# Fitting a nanobody to the strands and loops of serine acetyltransferase

The site considered here, on serine acetyltransferase from Vibrio parahaemolyticus, posed a problem of mixed chemistry. Hydrophobic side chains lay among acids, bases and exposed backbone, so a binder had to cover the greasy groups without depriving their polar neighbors of partners.

Target sequence: MDIQLLYWFRDHKFKRSTSFQQDKIFYKFNCDINRHTNIHHTVVFPHPVGIVIGSGVTVCENAIIHQNVTLGMKYNENKDFGVIIGAGTRICANSVIVGNVTIGKNCIIGANSIITKDVPDNTVVVGANKIIEKN

Starting nanobody: QVQLVESGGGLVQVGGSLRLSCVVSGSTFSDSTMGWYRQAPGKRREMVADINSNGYTRYAGSVKGRFTISRDNAKKTSYLQMNNVKPEDTGVYYCRLTADKFYWGQGTQVTVSS

The two are predicted to dock like this:
Amino acid sequence: MDIQLLYWFRDHKFKRSTSFQQDKIFYKFNCDINRHTNIHHTVVFPHPVGIVIGSGVTVCENAIIHQNVTLGMKYNENKDFGVIIGAGTRICANSVIVGNVTIGKNCIIGANSIITKDVPDNTVVVGANKIIEKN
Amino acid sequence: QVQLVESGGGLVQVGGSLRLSCVVSGSTFSDSTMGWYRQAPGKRREMVADINSNGYTRYAGSVKGRFTISRDNAKKTSYLQMNNVKPEDTGVYYCRLTADKFYWGQGTQVTVSS
């Protein structure tokens, strides 16, 4: 799988007019990968299920994107800079990275993290609980 | 080999303007995101502005409305127009190209004097 999916992502990037190929990834892998993305061909998808990658996202070389990860900026279409994932960074399962965010190189984004701010190079990020009183 | 060369730094008075340039060689440039970062002595390098291949931009809150990032794909050049500069804008300014990985320039000094 991994090499074939990588080539499809690369091809979609260079074939910007083919919504058919985007649909093909959706039906074959249950992943919603926008055709207007820059995903390096060395990126690995160990479990290519439930991945959503929005328009304008860049994923640099040797990054690893796990299942059910969302890289998007749907809320800010007019501010459509997109998410940047630095080289060698691992985005662990169920993490959500949204907004105009850069994740540095060689980071580990722990499972089920919600990231809305830039992360420096060589950083480990873990999910954080936020307790809000119900009144 | 990808190389980034900044120019245009120097001394500028508070409230003044300065334009930085970053010329890129050894890259296709047009598919890449360009950025400007700055580092004051004793502080971490911080993002100032980014511009992606489609022309969309983002800015640090501290410079929004005062600085403008732009690009000229034909010249493989990124620009940072710095208006109404403040003492806190003093630092070394680095350009960054995002392609397969991050590429950095060597930096250009900007000093804001009263």
């Amino acid at each position: 799988m991994d090499i074939q999916l990588l080539y499809w992502f690369r091809d979609h990037k260079f074939k910007r007019s083919t919504s058919f190929q985007q649909d093909k990834i959706f039906y074959k892998f249950n992943c919603d990968i926008n055709r207007h993305t820059n995903i390096h061909h060395t990126v690995v998808f160990p479990h290519p299920v439930g991945i959503v990658i929005g328009s304008g996202v860049t994923v640099c070389e040797n990054a690893i994107i796990h299942q059910n990860v969302t890289l998007g900026m749907k809320y800010n279409e007019n501010k459509d800079f997109g998410v940047i994932i630095g080289a060698g960074t691992r985005i662990c399962a169920n993490s959500v990275i949204v907004g105009n965010v850069t994740i540095g190189k060689n980071c580990i984004i722990g499972a089920n993290s919600i990231i809305t701010k830039d992360v420096p190079d060589n950083t480990v990020v873990v999910g954080a609980n936020k307790i809000i009183e119900k009144n | 080999q990808v190389q980034l060369v900044e120019s245009g730094g120097g001394l500028v008075q508070v409230g003044g303007s300065l334009r930085l340039s970053c010329v890129v060689s050894g890259s296709t440039f047009s598919d890449s995101t360009m950025g400007w970062y700055r580092q004051a002595p004793g502080k971490r390098r911080e993002m100032v502005a980014d511009i992606n291949s489609n022309g969309y931009t983002r800015y640090a809150g501290s410079v929004k409305g005062r600085f403008t990032i732009s690009r000229d794909n034909a010249k493989k050049t990124s620009y940072l127009q710095m208006n109404n500069v403040k003492p806190e804008d003093t630092g070394v300014y680095y350009c960054r190209l995002t392609a397969d990985k991050f590429y950095w320039g060597q930096g250009t000094q900007v000093t804001v004097s009263s």

Each variant was made from the parent sequence, meaning the best design up to that point, and compared with it. All structures and changes in binding described here were computed, and none was measured. Nanobody residues are numbered sequentially along the chain.

## The CDR loops and the surface around target Phe81

Tyr56→Phe/Ala99→Pro was predicted to destabilize the complex severely. Tyr56, in CDR2, had rested against target Asp80, while Ala99, in CDR3, only grazed target Cys60. The variant could not be placed reliably, leaving it unclear whether the missing hydroxyl or proline's backbone constraint was responsible.

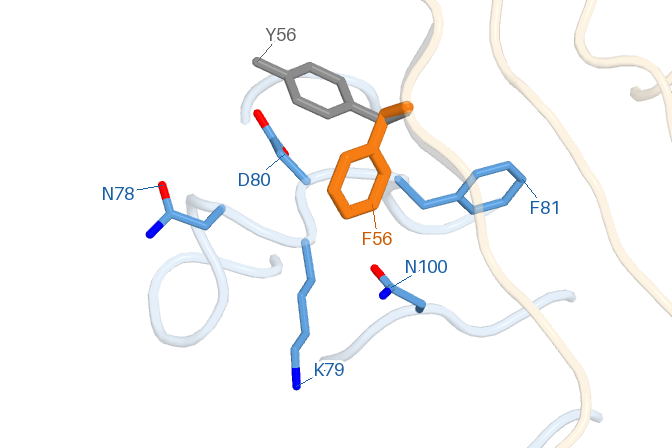
Tyr56→Phe overlaid on the parent pose near target Asp80 and Phe81, with the old side chain gray, the new one orange and target residues blue. The close-ups each come from a single predicted structure, whose polar contacts are dashed; a bond that most other predictions lack is treated as absent in the text.

Asp31→Asn/Asn54→Ser left predicted binding essentially unchanged. In CDR1, a glancing contact with target Asn38 became a backbone hydrogen bond; in CDR2, a faint contact with target Arg16 faded. Both positions appeared peripheral, and the parent sequence stayed.

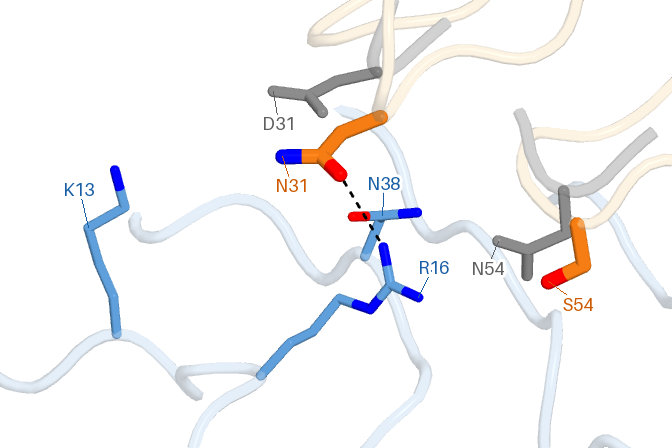
Asp31→Asn/Asn54→Ser with target Lys13, Arg16 and Asn38.

With Asp50→Tyr/Tyr56→Gly, the modelled interface deteriorated sharply, and no dependable pose emerged. These CDR2 residues had lain against target Phe81 and Asp80, respectively. A new ring may have crowded the former, or glycine may have left the latter uncovered.

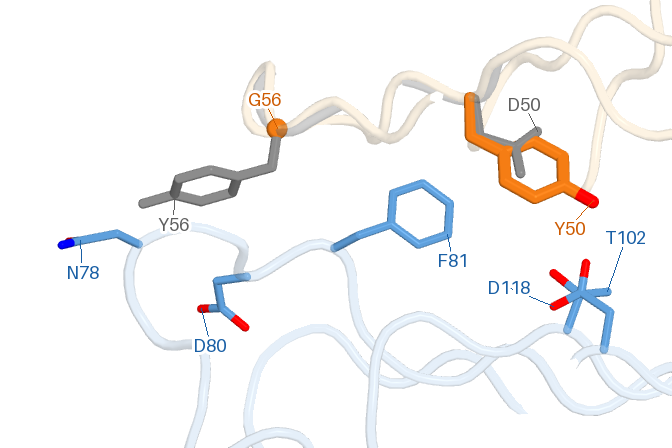
Asp50→Tyr/Tyr56→Gly overlaid on the parent pose near target Asp80 and Phe81.

## CDR2 and its polar partners

Arg58→Glu/Lys101→Ile was far inferior by the score, with no trustworthy binding geometry. Arg58, in CDR2, had leaned on target Phe81 and Asn100, hydrogen-bonded to the Asn100 backbone and Thr102, and formed a salt bridge with Asp118. Lys101, in CDR3, had only brushed the target. Putting an acid opposite target Asp118 seemed the likelier problem.

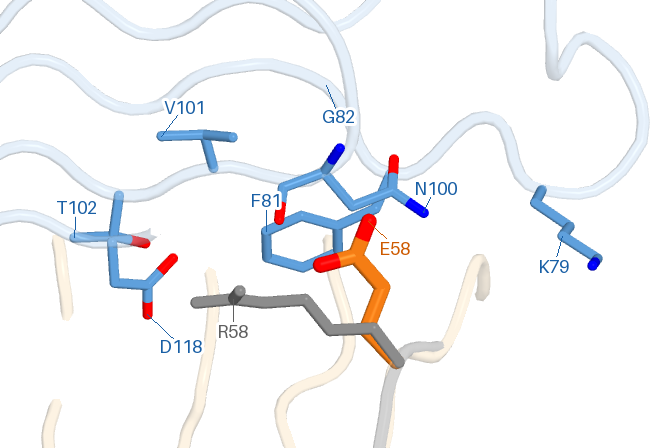
Arg58→Glu overlaid on the parent pose near target Asn100, Thr102 and Asp118.

Arg58→Lys/Asp100→Ser was predicted to impair binding. Lysine kept the contacts with target Phe81 and Asn100 but lost those with Thr102 and Asp118, suggesting that charge alone could not replace arginine's broad guanidinium group. In CDR3, serine retained a backbone-to-backbone hydrogen bond with target Glu61 but gave up packing against His40, so either replacement could have contributed.

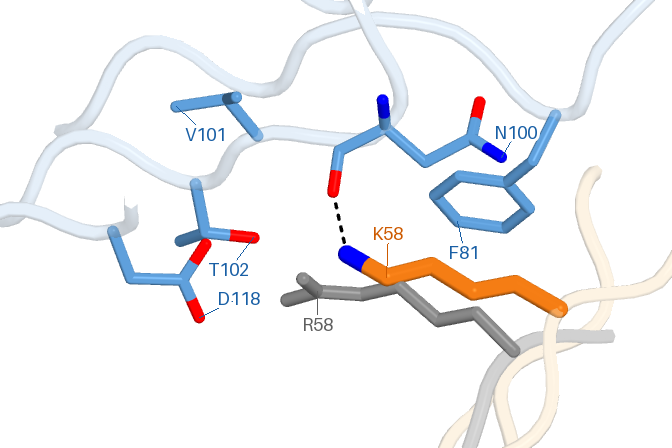
Arg58→Lys with target Phe81, Asn100, Thr102 and Asp118.

Asp31→Thr/Tyr56→Lys was predicted to destabilize the complex greatly, and its placement was uncertain. Lysine might in principle pair with target Asp80, but it lacks the flat face that tyrosine had presented there. Since the nanobody's Asp31 had made little contact, the lost ring was the more plausible cause.

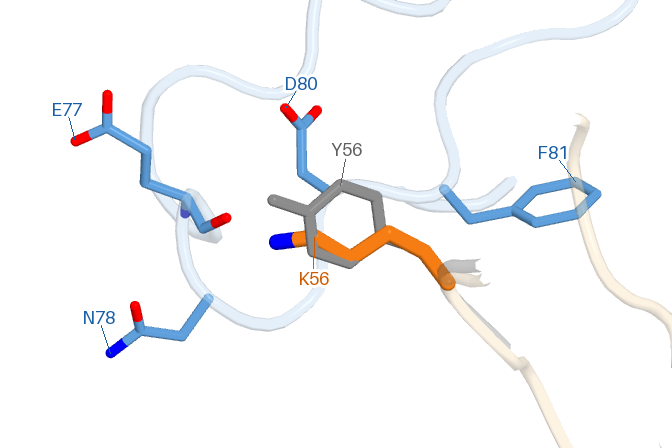
Tyr56→Lys overlaid on the parent pose near target Glu77, Asp80 and Phe81.

## CDR1 and CDR3 on either side of target Ile84

For Asp31→Glu/Thr33→Gly, the score was again far inferior, with no convincing pose. Thr33, in CDR1, had touched target Phe81 and Ile84. Glycine removed that side chain and probably loosened the loop, although the longer acid at position 31 could not be excluded as a cause.

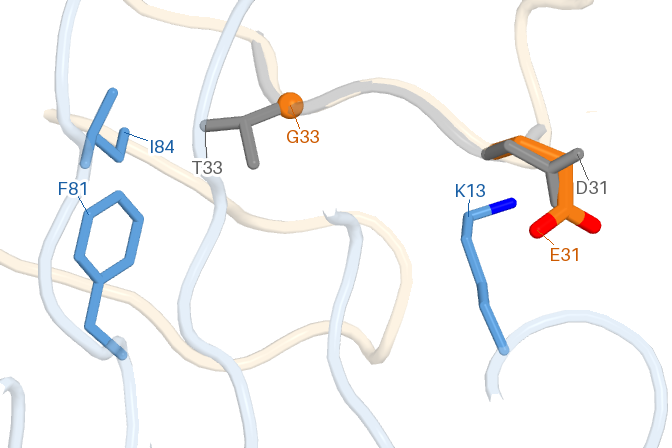
Asp31→Glu/Thr33→Gly overlaid on the parent pose near target Lys13, Phe81 and Ile84.

Asp100→Tyr alone made the modelled interface deteriorate. Like aspartate, tyrosine lay against target His40 and Glu61 and kept the backbone hydrogen bond to Glu61. It also removed a negative charge from beside that glutamate, so the contacts did not explain the decline.

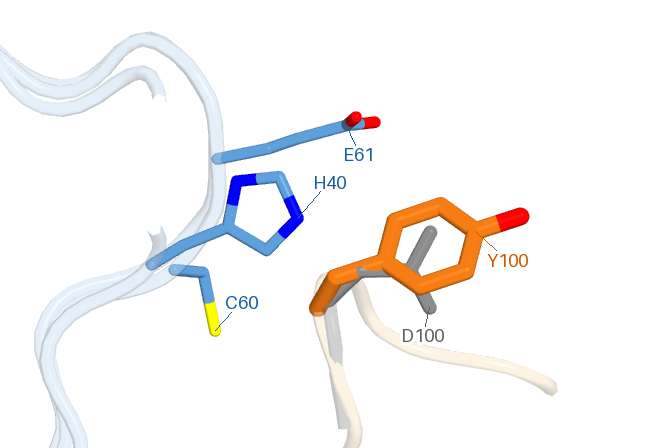
Asp100→Tyr with target His40, Cys60 and Glu61.

## The target's Lys79–Phe81 loop and its surroundings

Tyr56→Trp was predicted to improve binding, and this variant became the parent sequence. Tyrosine had packed against target Asp80; tryptophan reached Lys79 as well. As the sole replacement it accounted for the gain, plausibly because its broader ring covered more of the loop.

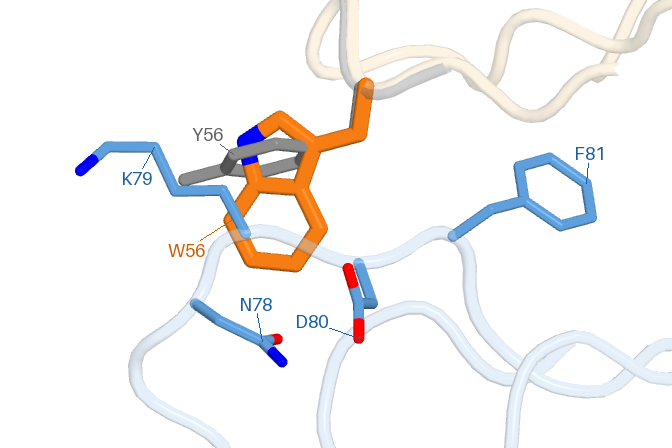
Tyr56→Trp with target Asn78, Lys79, Asp80 and Phe81.

Asp50→Thr/Asp100→Glu was predicted to impair binding heavily and yielded no reliable arrangement. Threonine put a branched side chain where Asp50 had met target Phe81, while glutamate lengthened an acid already close to target Glu61. Poor fit and charge repulsion were both possible explanations.

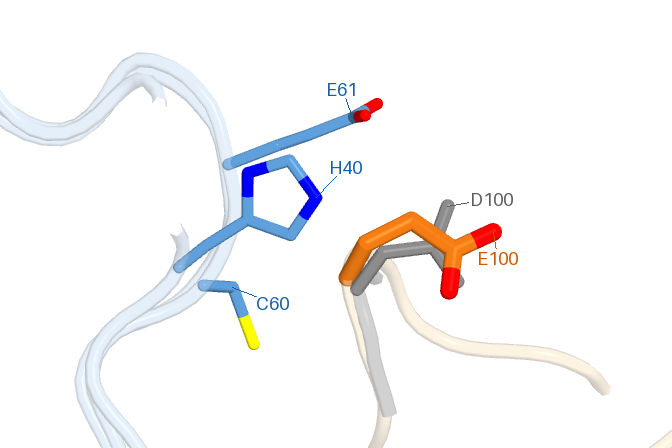
Asp100→Glu overlaid on the parent pose near target His40, Cys60 and Glu61.

Under Thr33→Ile/Arg58→Leu, the modelled interface deteriorated drastically, leaving the nanobody's position unresolved. More hydrocarbon might seem suited to target Phe81, which both original residues touched. Leucine, however, could supply neither arginine's side-chain hydrogen bonds nor its salt bridge to target Asp118, and isoleucine may have been too bulky.

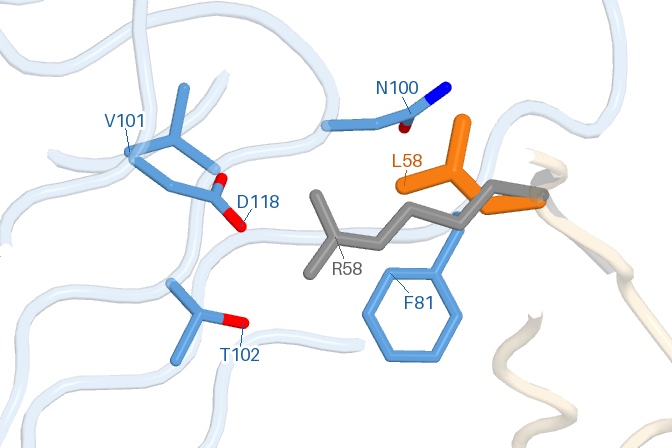
Arg58→Leu overlaid on the parent pose near target Phe81, Thr102 and Asp118.

## CDR3 beside target Glu61

Thr98→Val/Asp100→Gly was superior by the score and was carried forward. In CDR3, valine kept threonine's contact with target Ile84 while offering a methyl in place of a hydroxyl. Glycine preserved the backbone hydrogen bond to target Glu61 without the adjacent negative charge. Nanobody Lys101 also settled against Glu61, and nanobody Phe102 gained contact with target Thr102. The loop may have seated better, though neither replacement was tested alone.

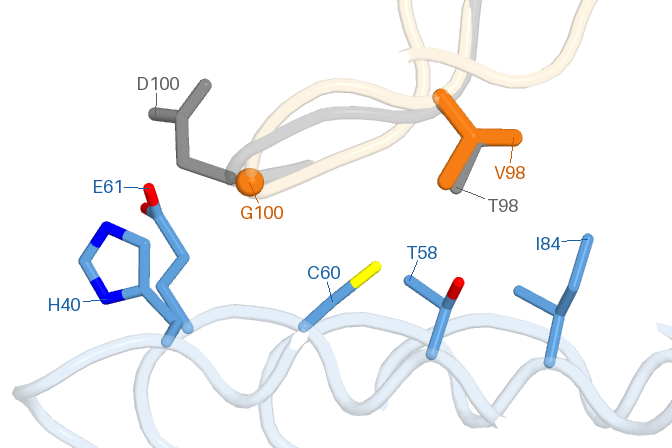
Thr98→Val/Asp100→Gly with target Thr58, Glu61 and Ile84.

Arg58→Tyr/Gly100→Tyr was predicted to destabilize the complex markedly, and no credible pose was found. A ring at position 58 could not reproduce the salt bridge to target Asp118. The other ring added bulk where glycine had bonded to target Glu61 through backbone alone, a position where tyrosine had already fared poorly.

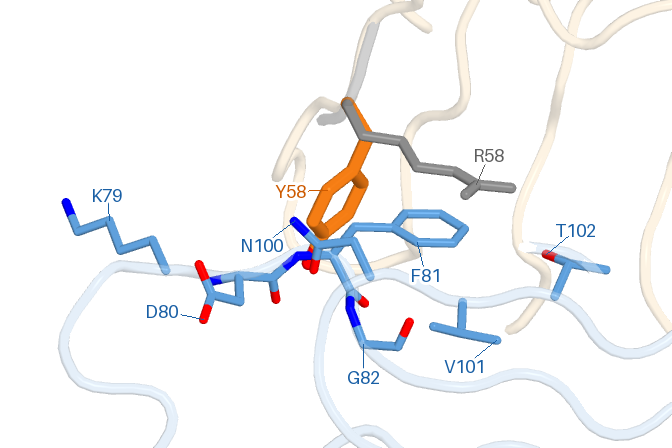
Arg58→Tyr overlaid on the parent pose near target Phe81, Asn100 and Thr102.

## Packing against target Phe81 and Ile84

Thr33→Ser/Trp56→Tyr was predicted to stabilize the complex and became the parent sequence. Serine held on to target Phe81 but no longer touched Ile84. Tryptophan had by then spanned target Asn76, Lys79 and Asp80, and the restored tyrosine kept the latter two. These reduced contacts did not explain the gain, and the pairing did not show that tyrosine itself was preferable to tryptophan.

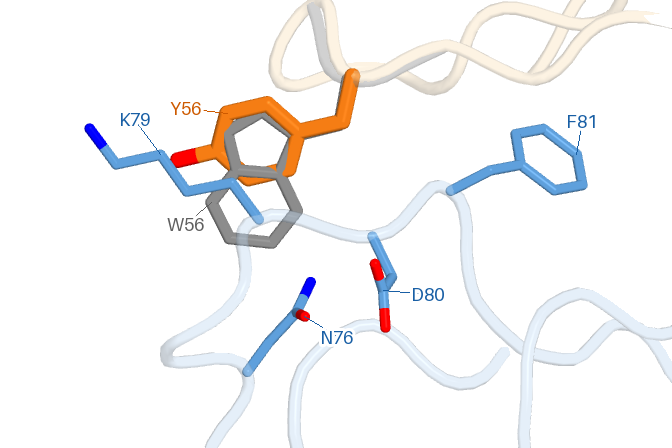
Trp56→Tyr with target Asn76, Lys79, Asp80 and Phe81.

Asp50→Leu/Arg96→Trp proved far inferior by the score. Leucine still met target Phe81, and tryptophan pressed against target Ile84 and Thr102, which the CDR3 arginine had only skimmed. But the pose shifted, and nanobody Phe102 lost contact with target Thr102. The new hydrophobic groups may have displaced the nanobody from a better fit.

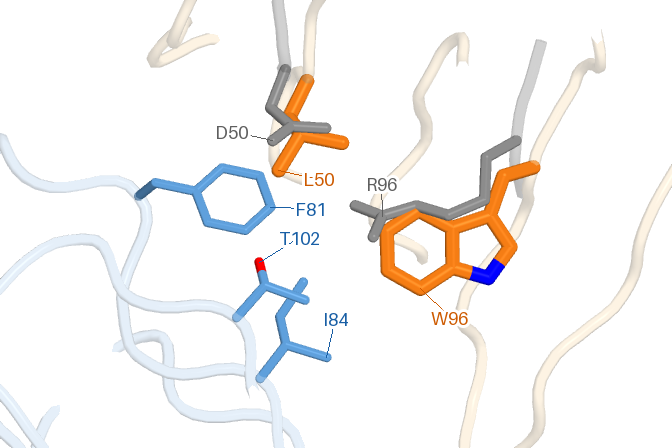
Asp50→Leu/Arg96→Trp with target Phe81, Ile84 and Thr102.

Gly100→Asn/Phe102→Ile was predicted to impair binding substantially. Asparagine added packing and a hydrogen bond with target Glu61, but isoleucine touched only Ile84, whereas phenylalanine had also covered target Gly86, Thr102 and Gly104. Nanobody Arg96 gained a hydrogen bond to target Thr102, and Val98 reached target Thr58. Meanwhile, nanobody Tyr56 lost target Lys79, and Arg58 lost its bonds to target Thr102 and Asp118. The losses apparently outweighed the new contacts.

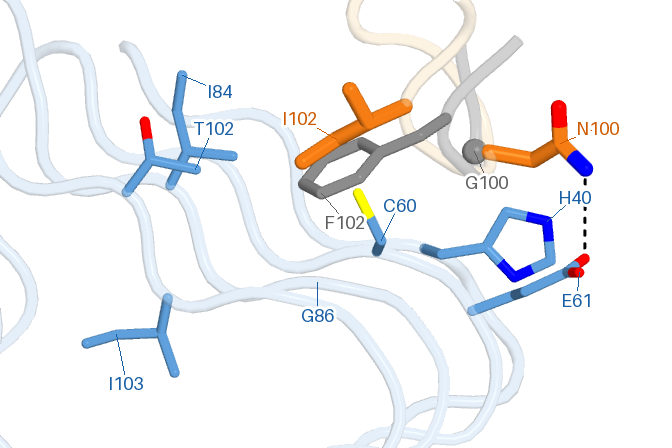
Gly100→Asn/Phe102→Ile with target Glu61, Ile84, Gly86 and Thr102.

## What this target asks of a binder

The best design carried Thr33→Ser/Thr98→Val/Asp100→Gly, with position 56 back at its original tyrosine. It was far superior to the starting nanobody by the score, and its interface was modelled with confidence.

Final nanobody: QVQLVESGGGLVQVGGSLRLSCVVSGSTFSDSSMGWYRQAPGKRREMVADINSNGYTRYAGSVKGRFTISRDNAKKTSYLQMNNVKPEDTGVYYCRLVAGKFYWGQGTQVTVSS

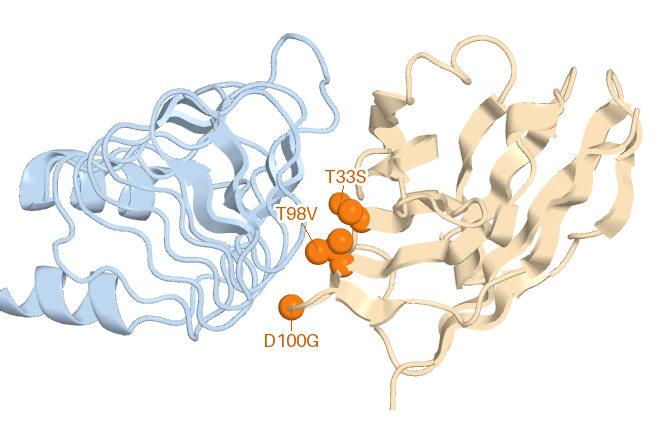
The whole final complex, with the target pale blue, the nanobody pale orange and side chains that differ from the start shown as orange spheres.

The predictions favored surrounding target Phe81 with compact polar residues, namely Ser33, Asp50 and Asn52, the last also hydrogen-bonding to its backbone. They favored tyrosine or tryptophan at nanobody position 56, against target Lys79 and Asp80, and arginine at 58, linking target Asn100, Thr102 and Asp118.

In CDR3, the preferred combination was valine at 98 against target Ile84, glycine at 100 for backbone bonding to target Glu61, lysine at 101 beside that acid, and phenylalanine at 102 across the target surface from Ile84 to Gly104.

The predictions argued against replacing the nanobody's Arg58 or Asp50, removing the ring at 56 or 102, or putting bulk at 100. Most of those warnings came from paired replacements, so they apply more firmly to the combinations than to any single residue.